Reshaping a Minibinder Against SUMO1

The binder in this study covers a surface of small ubiquitin-like modifier 1 (SUMO1) that runs from a strand, across a helix, and into the loop beyond it. Lysines and arginines make much of this surface positively charged, with aspartates, threonines and small nonpolar patches lying among them. The binder is a helical protein of 92 residues that faces the target mainly with its second and third helices.

Target sequence: MSETPADNHNGEQEQQQENKDQDQPQSLQLKVKNAEGKEVMFKLKRGTPLRKLMDAYCTREGLPSDGVRFLYDGERINRDSTPQELDMQDQDEIDALVEQTGGCGLF

Starting binder sequence: SSRGLRIADEIEPLLREKMEQLRKKMAAQGEPDPDDAILFEILGARVGNLDEYRRRGPSEHFRRLFRSAAKTLRDYGDPLANRIAELYEQMA

Co-folded model of the target and the binder:
Amino acid sequence: MSETPADNHNGEQEQQQENKDQDQPQSLQLKVKNAEGKEVMFKLKRGTPLRKLMDAYCTREGLPSDGVRFLYDGERINRDSTPQELDMQDQDEIDALVEQTGGCGLF
Amino acid sequence: SSRGLRIADEIEPLLREKMEQLRKKMAAQGEPDPDDAILFEILGARVGNLDEYRRRGPSEHFRRLFRSAAKTLRDYGDPLANRIAELYEQMA
């Protein structure tokens, strides 16, 4: 009548020490730097679309997502690009340029 | 308008509910998923955007912010995020 646990006979005891950095880091930290030199750091996975970083930055700054241009090595970042696709390294910098909207600057 | 204020009052508790879900998920992780941490930060800032909206009232600036918020939440796509996105879309 005693309930004896038999879970010690399971063939798969999950260990909590799963290594995630076996060959190369799966995450990296990127700096977003505005024209005034303010830096904001974001950690993301190498496979995460950069729009998530862009959206977080714009939200933090109170800006709509279409109000900031993001550059990496002087080239505009596609929102669907990933750090892995762009061969970004840990601590790399992204420039955030606030765009003038409306009747100037774009045309 | 009073409609925008009522919708903002519906959004805020859902944002806080999603933040609490993320907080519990990250607390249960040995190494929190960076994507969860990014979303948590975004949602916290979104609460601040709602406070500004209530203080300043409707404008094109806030319509653009709310369209952006909806798109971000649709990208995550879980049921609670989608419910919040639907409300933001009504404000945009």
């Amino acid at each position: 009548m005693s309930e004896t646990p038999a879970d010690n006979h399971n063939g798969e005891q999950e260990q909590q020490q799963e290594n995630k950095d076996q060959d190369q880091p799966q995450s990296l930290q990127l700096k977003v730097k505005n024209a005034e030199g303010k830096e904001v750091m974001f950690k993301l996975k190498r496979g995460t679309p950069l729009r998530k970083l862009m959206d977080a930055y714009c939200t933090r700054e109170g800006l709509p997502s279409d109000g900031v241009r993001f550059l990496y090595d002087g080239e505009r970042i596609n929102r669907d690009s990933t750090p892995q696709e762009l061969d970004m390294q840990d601590q790399d910098e992204i420039d955030a340029l606030v765009e003038q909207t409306g009747g100037c600057g774009l045309f | 308008s009073s409609r925008g204020l009522r919708i903002a009052d519906e959004i805020e508790p859902l944002l806080r509910e999603k933040m609490e879900q993320l907080r519990k998920k990250m607390a249960a992780q040995g190494e929190p998923d960076p994507d969860d941490a990014i979303l948590f930060e975004i949602l916290g800032a979104r609460v601040g955007n709602l406070d500004e909206y209530r203080r300043r009232g409707p404008s094109e600036h806030f319509r653009r912010l709310f369209r952006s918020a909806a798109k971000t939440l649709r990208d995550y796509g879980d049921p609670l995020a989608n419910r919040i996105a639907e409300l933001y879309e009504q404000m945009a």

All structures and effects on binding described here come from computed models of the complex, not from measurements. Each design adds mutations to the baseline, the best binder so far, and is compared with it.

The first design combines R64Y and T72L in helix 3. Binder Arg64 lies against target Pro64 and forms a salt bridge with target Asp66, while binder Thr72 hydrogen bonds to target Asp55. Predicted binding is far weaker, and both mutations are discarded. The binder has no reliable placement on the target. Depriving two aspartates of their polar partners is a plausible cause, but the effects cannot be separated.

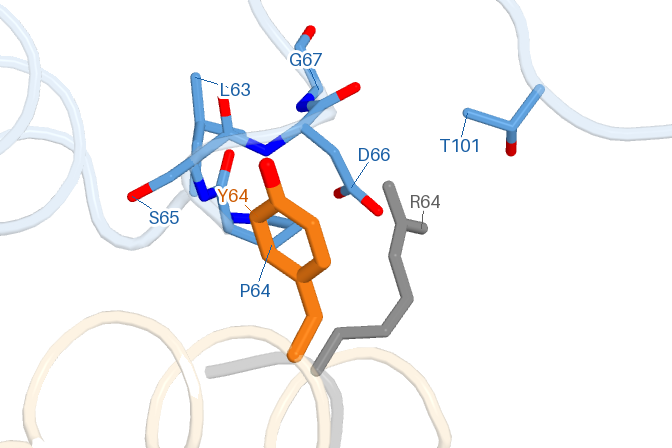
R64Y overlaid on the earlier pose near target Pro64 and Asp66, with the old side chain in gray, the new one in orange and target residues in blue. Only one of the repeated predictions is pictured each time, with dashes for its possible hydrogen bonds; the text counts only contacts that most of the models share.

The next design pairs P34E with R64F. Binder Pro34, in helix 2, rests on the target strand at Lys43, Leu44 and Lys45, and binder Arg64 pairs with target Asp66. The design ranks far lower, and its docking is uncertain. Glutamate lacks the rigid ring of proline and phenylalanine cannot form a salt bridge, so either change could be responsible.

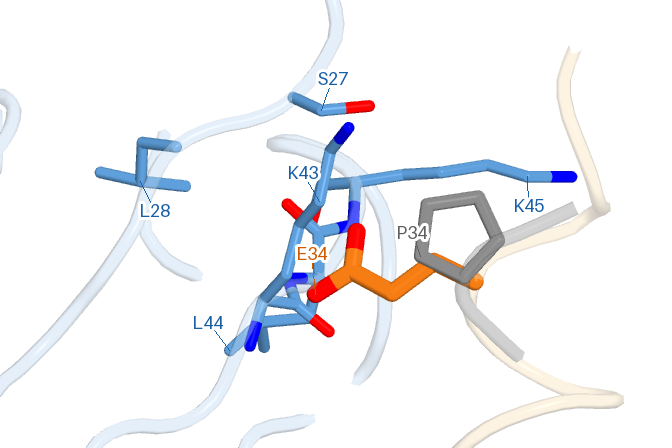
P34E overlaid on the earlier pose beside target Lys43, Leu44 and Lys45.

E41F puts an aromatic ring in place of the helix 2 glutamate that pairs with target Arg60. This mutation is predicted to diminish binding greatly. No dependable complex emerges, which suggests that a nonpolar ring cannot stand in for the charge pair.

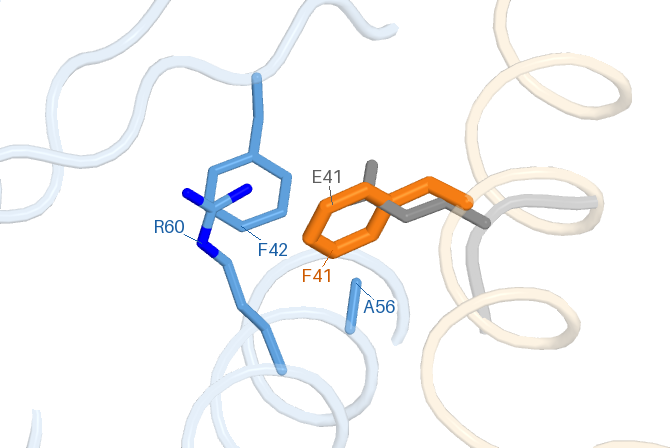
E41F with target Phe42, Ala56 and Arg60.

A69L enlarges a helix 3 alanine that has no consistent contact with the target. The result ranks far below the baseline, with no well-defined binding position. Lost contacts do not explain this, although leucine may crowd the packing around the helix.

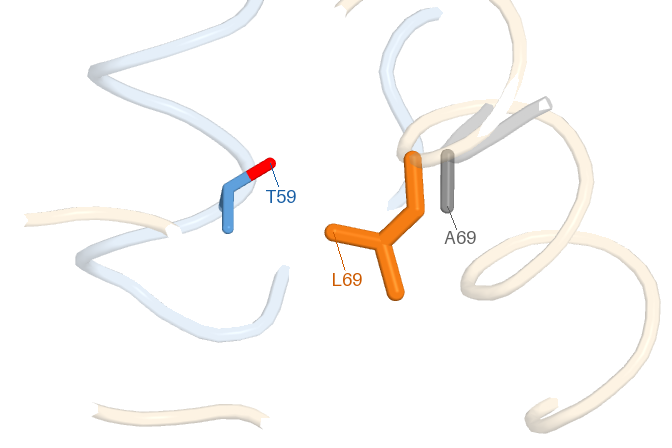
A69L near target Thr59.

In the loop before helix 2, E31L replaces a glutamate that forms a salt bridge with target Lys43. Predicted binding is much weaker, and the arrangement of the complex is uncertain. Leucine offers the lysine no opposite charge and probably leaves a greasy side chain exposed to water.

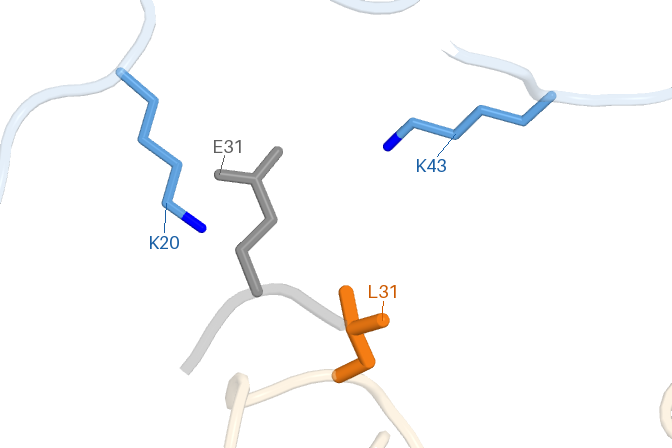
E31L overlaid on the earlier pose near target Lys20 and Lys43.

A45Q lengthens a helix 2 residue whose methyl group sits against target Thr59. The design ranks far lower, so the starting binder remains the baseline. The model cannot place the variant with confidence. Alanine lets two helices approach closely, and there may be no room here for glutamine.

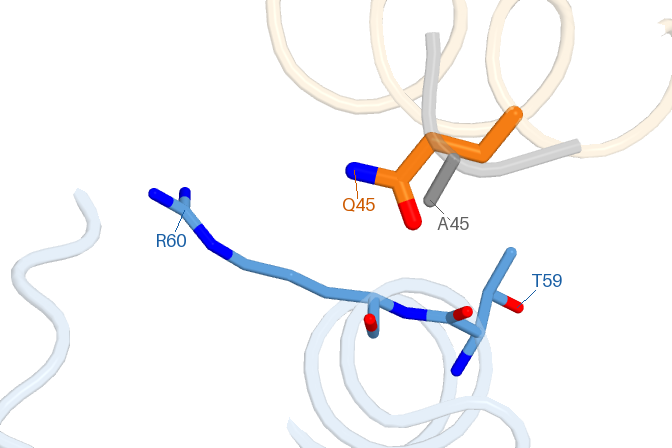
A45Q beside target Thr59 and Arg60.

One turn farther along helix 2, N49Q alters an asparagine that only grazes target Thr59 and Gly62. The mutation is predicted to boost binding greatly, and this design becomes the baseline. Binder Gln49 hydrogen bonds to the backbone of target Thr59, and elsewhere binder Asp75 now packs against target Arg51. Glutamine keeps the amide of asparagine but adds a methylene group, which apparently supplies the reach needed for the bond.

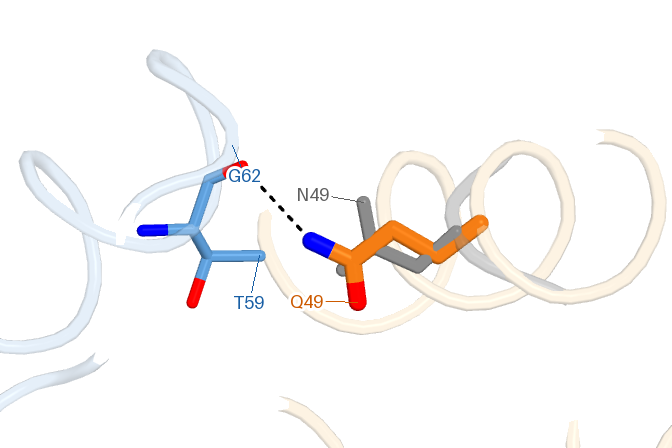
N49Q with target Thr59 and Gly62.

With Gln49 in place, V47I adds a carbon to a helix 2 side chain that makes no regular target contact. Predicted binding is essentially unchanged, and valine is retained. Isoleucine also stays clear of the target, as might be expected of a conservative change outside the interface.

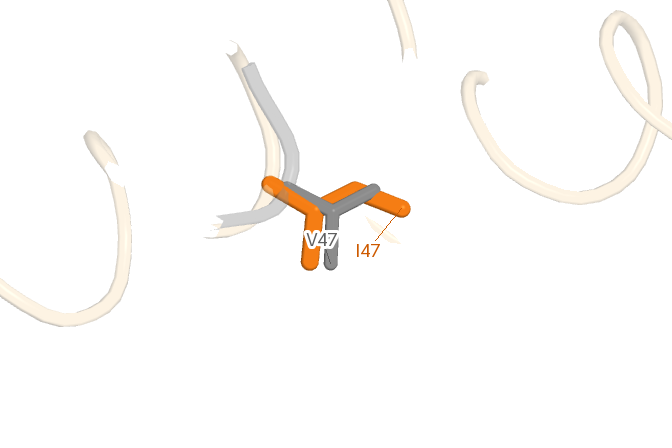
V47I, with no target residue close enough to draw.

D75A trims the helix 3 aspartate that lies against target Arg51 and forms a salt bridge with it. This design ranks far lower. Alanine scarcely reaches the arginine, and because this is the only mutation, the loss of the carboxylate is the likely cause.

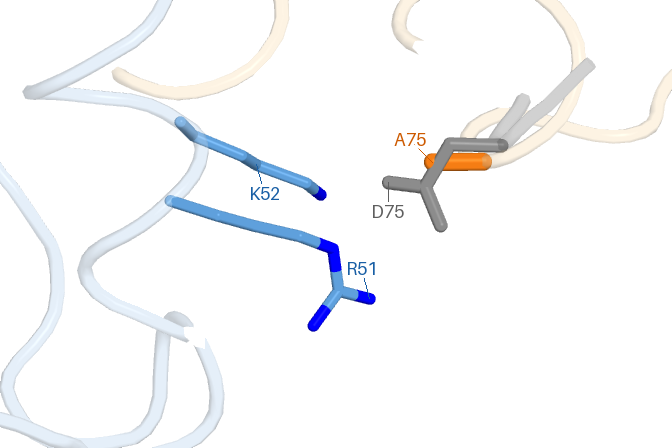
D75A near target Arg51 and Lys52.

Another design joins E41F to D75E, changing the binder's salt bridge partners for target Arg60 and Arg51, respectively. Predicted binding is far weaker, and the model yields no trustworthy complex. D75E preserves the charge on a longer side chain, but since E41F alone is damaging in the starting binder, this pair says little about glutamate at position 75.

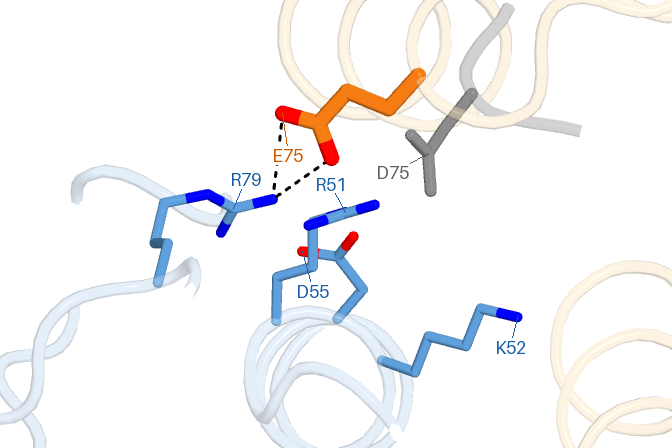
D75E among target Arg51, Lys52, Asp55 and Arg79.

E41F is next made alone in the Gln49 baseline, again removing the partner of target Arg60. It ranks far lower here too, with the binder's position unresolved. The hydrogen bond from binder Gln49 does not appear to compensate for the change.

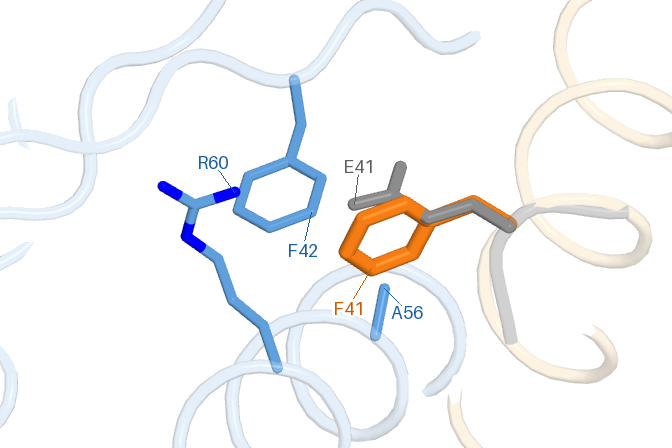
E41F beside target Phe42, Ala56 and Arg60.

F40L in helix 2 and Y88F in helix 4 alter two aromatic residues, neither in steady contact with the target. Together they are predicted to diminish binding and are not kept. The new residues also lie away from the target, so contacts offer no explanation. Losing a ring or a hydroxyl might disturb the binder's own packing.

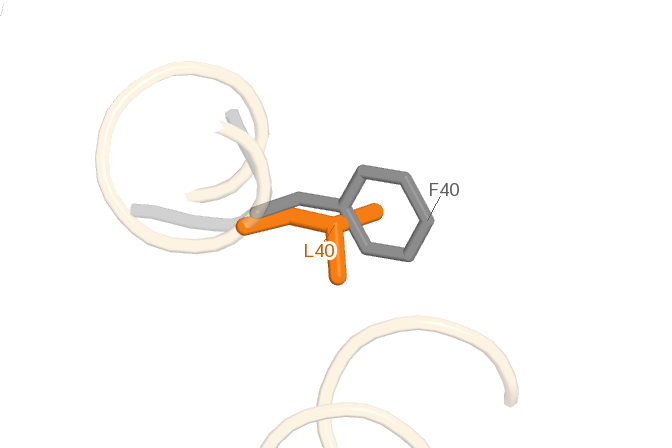
F40L, with no target residue within drawing distance.

E41Y exchanges the glutamate paired with target Arg60 for a ring that carries a hydroxyl. Predicted binding is much weaker. Binder Tyr41 nevertheless rests against target Ala56 and Arg60 and hydrogen bonds to the arginine. Added contact need not mean improvement: a neutral hydrogen bond seems a poor substitute for opposite charges at this site.

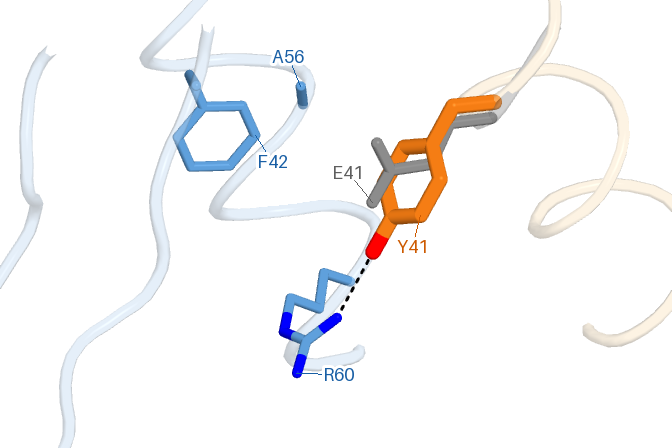
E41Y with target Phe42, Ala56 and Arg60.

K71R in helix 3 is combined with A81L in helix 4. Neither original residue touches the target consistently. The design ranks higher and becomes the baseline, carrying both mutations along with N49Q. The contacts do not account for the gain, since binder Arg71 lies near the like charge of target Arg79 and binder Leu81 makes no lasting target contact. Better helix stability or internal packing is possible, but neither mutation can be credited alone.

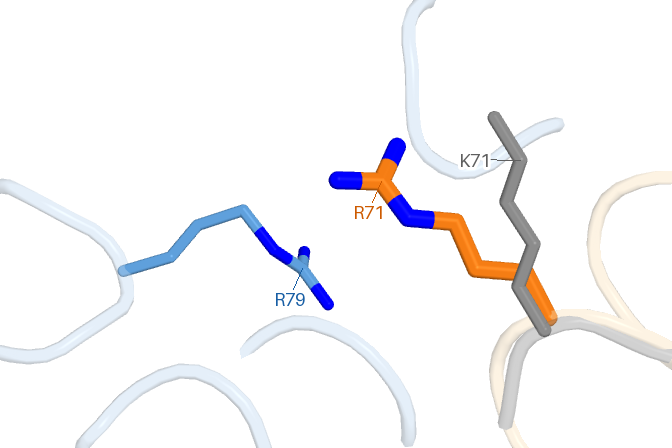
K71R near target Arg79.

D33W places tryptophan in the binder loop before helix 2, where aspartate forms a salt bridge with target Lys45. It is predicted to diminish binding sharply. Tryptophan finds no stable contact, and binder Asp35 also loses its salt bridge to the same lysine. The two aspartates may work as a unit, so that replacing one dislodges the other.

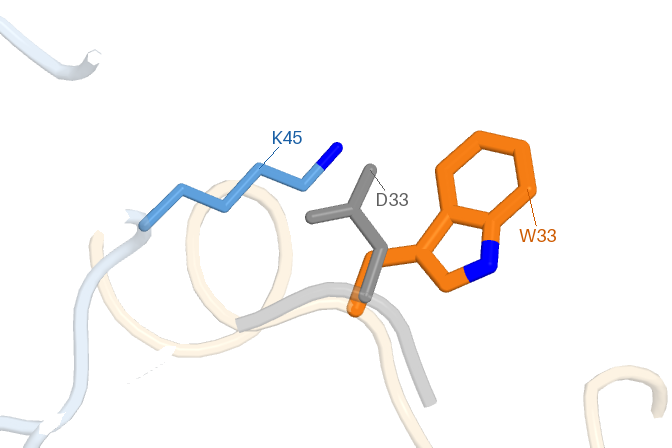
D33W near target Lys45.

E41Y is now paired with R71Q, replacing both the partner of target Arg60 and the positive charge near target Arg79. The combination ranks far lower. Binder Tyr41 touches target Phe42, Ala56 and Arg60 and hydrogen bonds to the arginine, while binder Ile38 gains contact with target Leu44. Binder Gln71 has no steady partner. The missing salt bridge fits the other results at position 41, though R71Q may contribute.

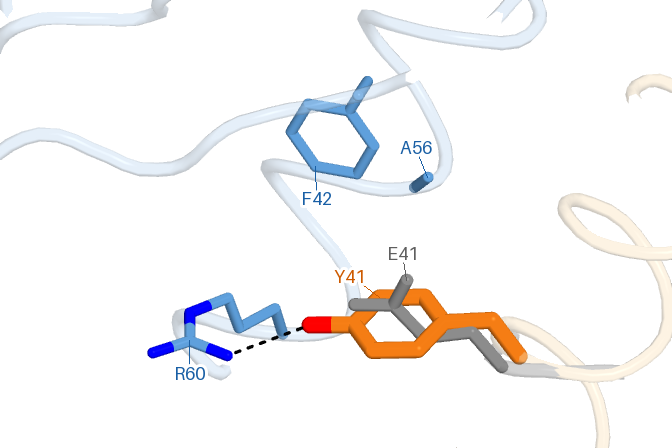
E41Y near target Phe42, Ala56 and Arg60.

R46T shortens a helix 2 arginine that lies against target Thr59 and hydrogen bonds to it. Predicted binding stays about level, and the baseline keeps arginine. Threonine only brushes Thr59, but contacts shift elsewhere. Binder Leu65 meets target Gly62 and binder Ile38 meets target Leu44. Binder Ser68 gains a hydrogen bond to target Ser65 while leaving target Pro64, and binder Asp35 loses its packing against target Thr48. These gains and losses may roughly cancel.

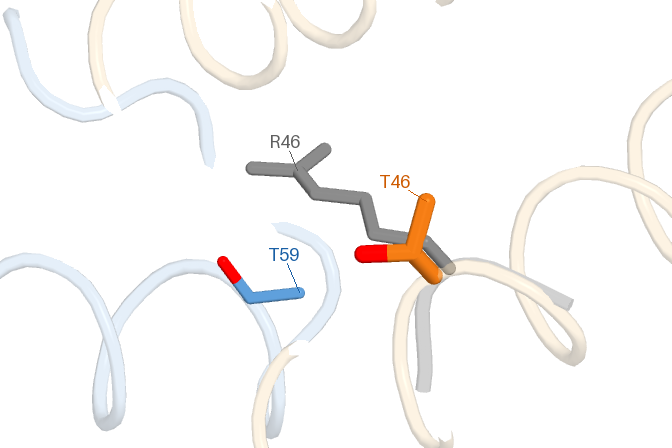
R46T beside target Thr59.

H61S replaces a helix 3 histidine that makes glancing contact with target Gly62. The design ranks about the same and is not adopted. Serine makes similarly slight contact with target Cys104, suggesting that this position is peripheral.

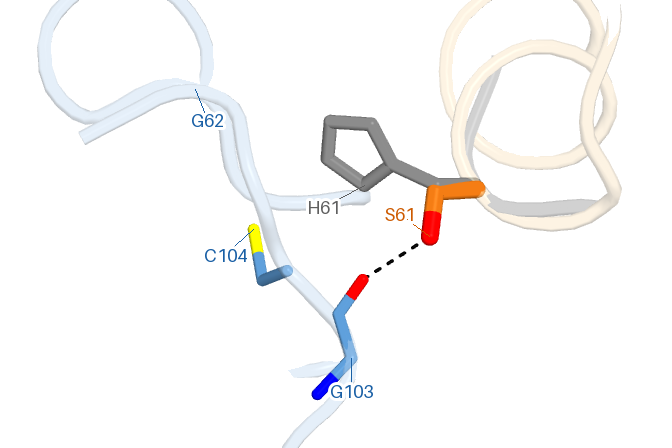
H61S with target Gly62, Gly103 and Cys104.

The best design overall carries N49Q, K71R and A81L. Its predicted binding is far stronger than that of the starting binder, and its interface is modelled with confidence.

Final binder sequence: SSRGLRIADEIEPLLREKMEQLRKKMAAQGEPDPDDAILFEILGARVGQLDEYRRRGPSEHFRRLFRSAARTLRDYGDPLLNRIAELYEQMA

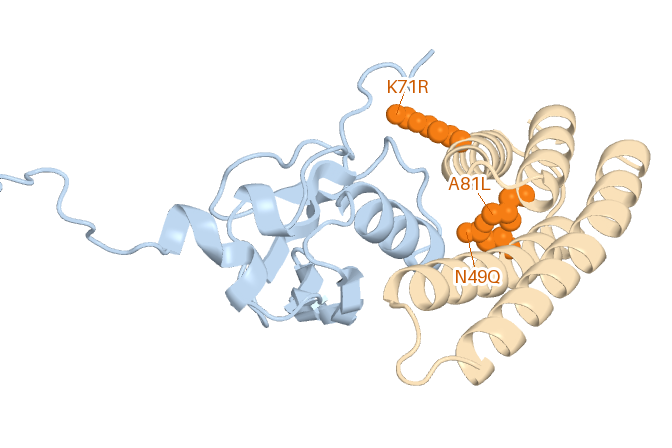
The whole final complex, with the target in pale blue, the binder in pale orange and side chains that differ from the start as orange spheres.

Against this target, the predictions favor acidic side chains facing the basic ones: binder Glu41 at target Arg60, binder Asp75 at target Arg51, and binder Asp33 and Asp35 at target Lys45. They also favor glutamate over leucine at binder position 31, although its salt bridge is not among the final contacts. Around target Thr59, they prefer a small residue at binder position 45 and an amide long enough to reach the backbone at position 49.

The rest of the modelled interface includes binder Pro34 on the target strand, binder Ile42 and Tyr76 on the target helix, binder Thr72 at target Asp55, and binder Arg64, Leu65 and Ser68 along the target loop. These packing and polar contacts are reasonable to preserve, though none is tested alone, and binder Arg71 and Leu81 are supported only as a pair. Binder positions 46, 47 and 61 tolerate the substitutions tried. The predictions argue against enlarging binder Ala45 or Ala69, against trimming binder Phe40 and Tyr88 together, and most consistently against trading a salt bridge for an aromatic or nonpolar side chain, even one that touches more of the target.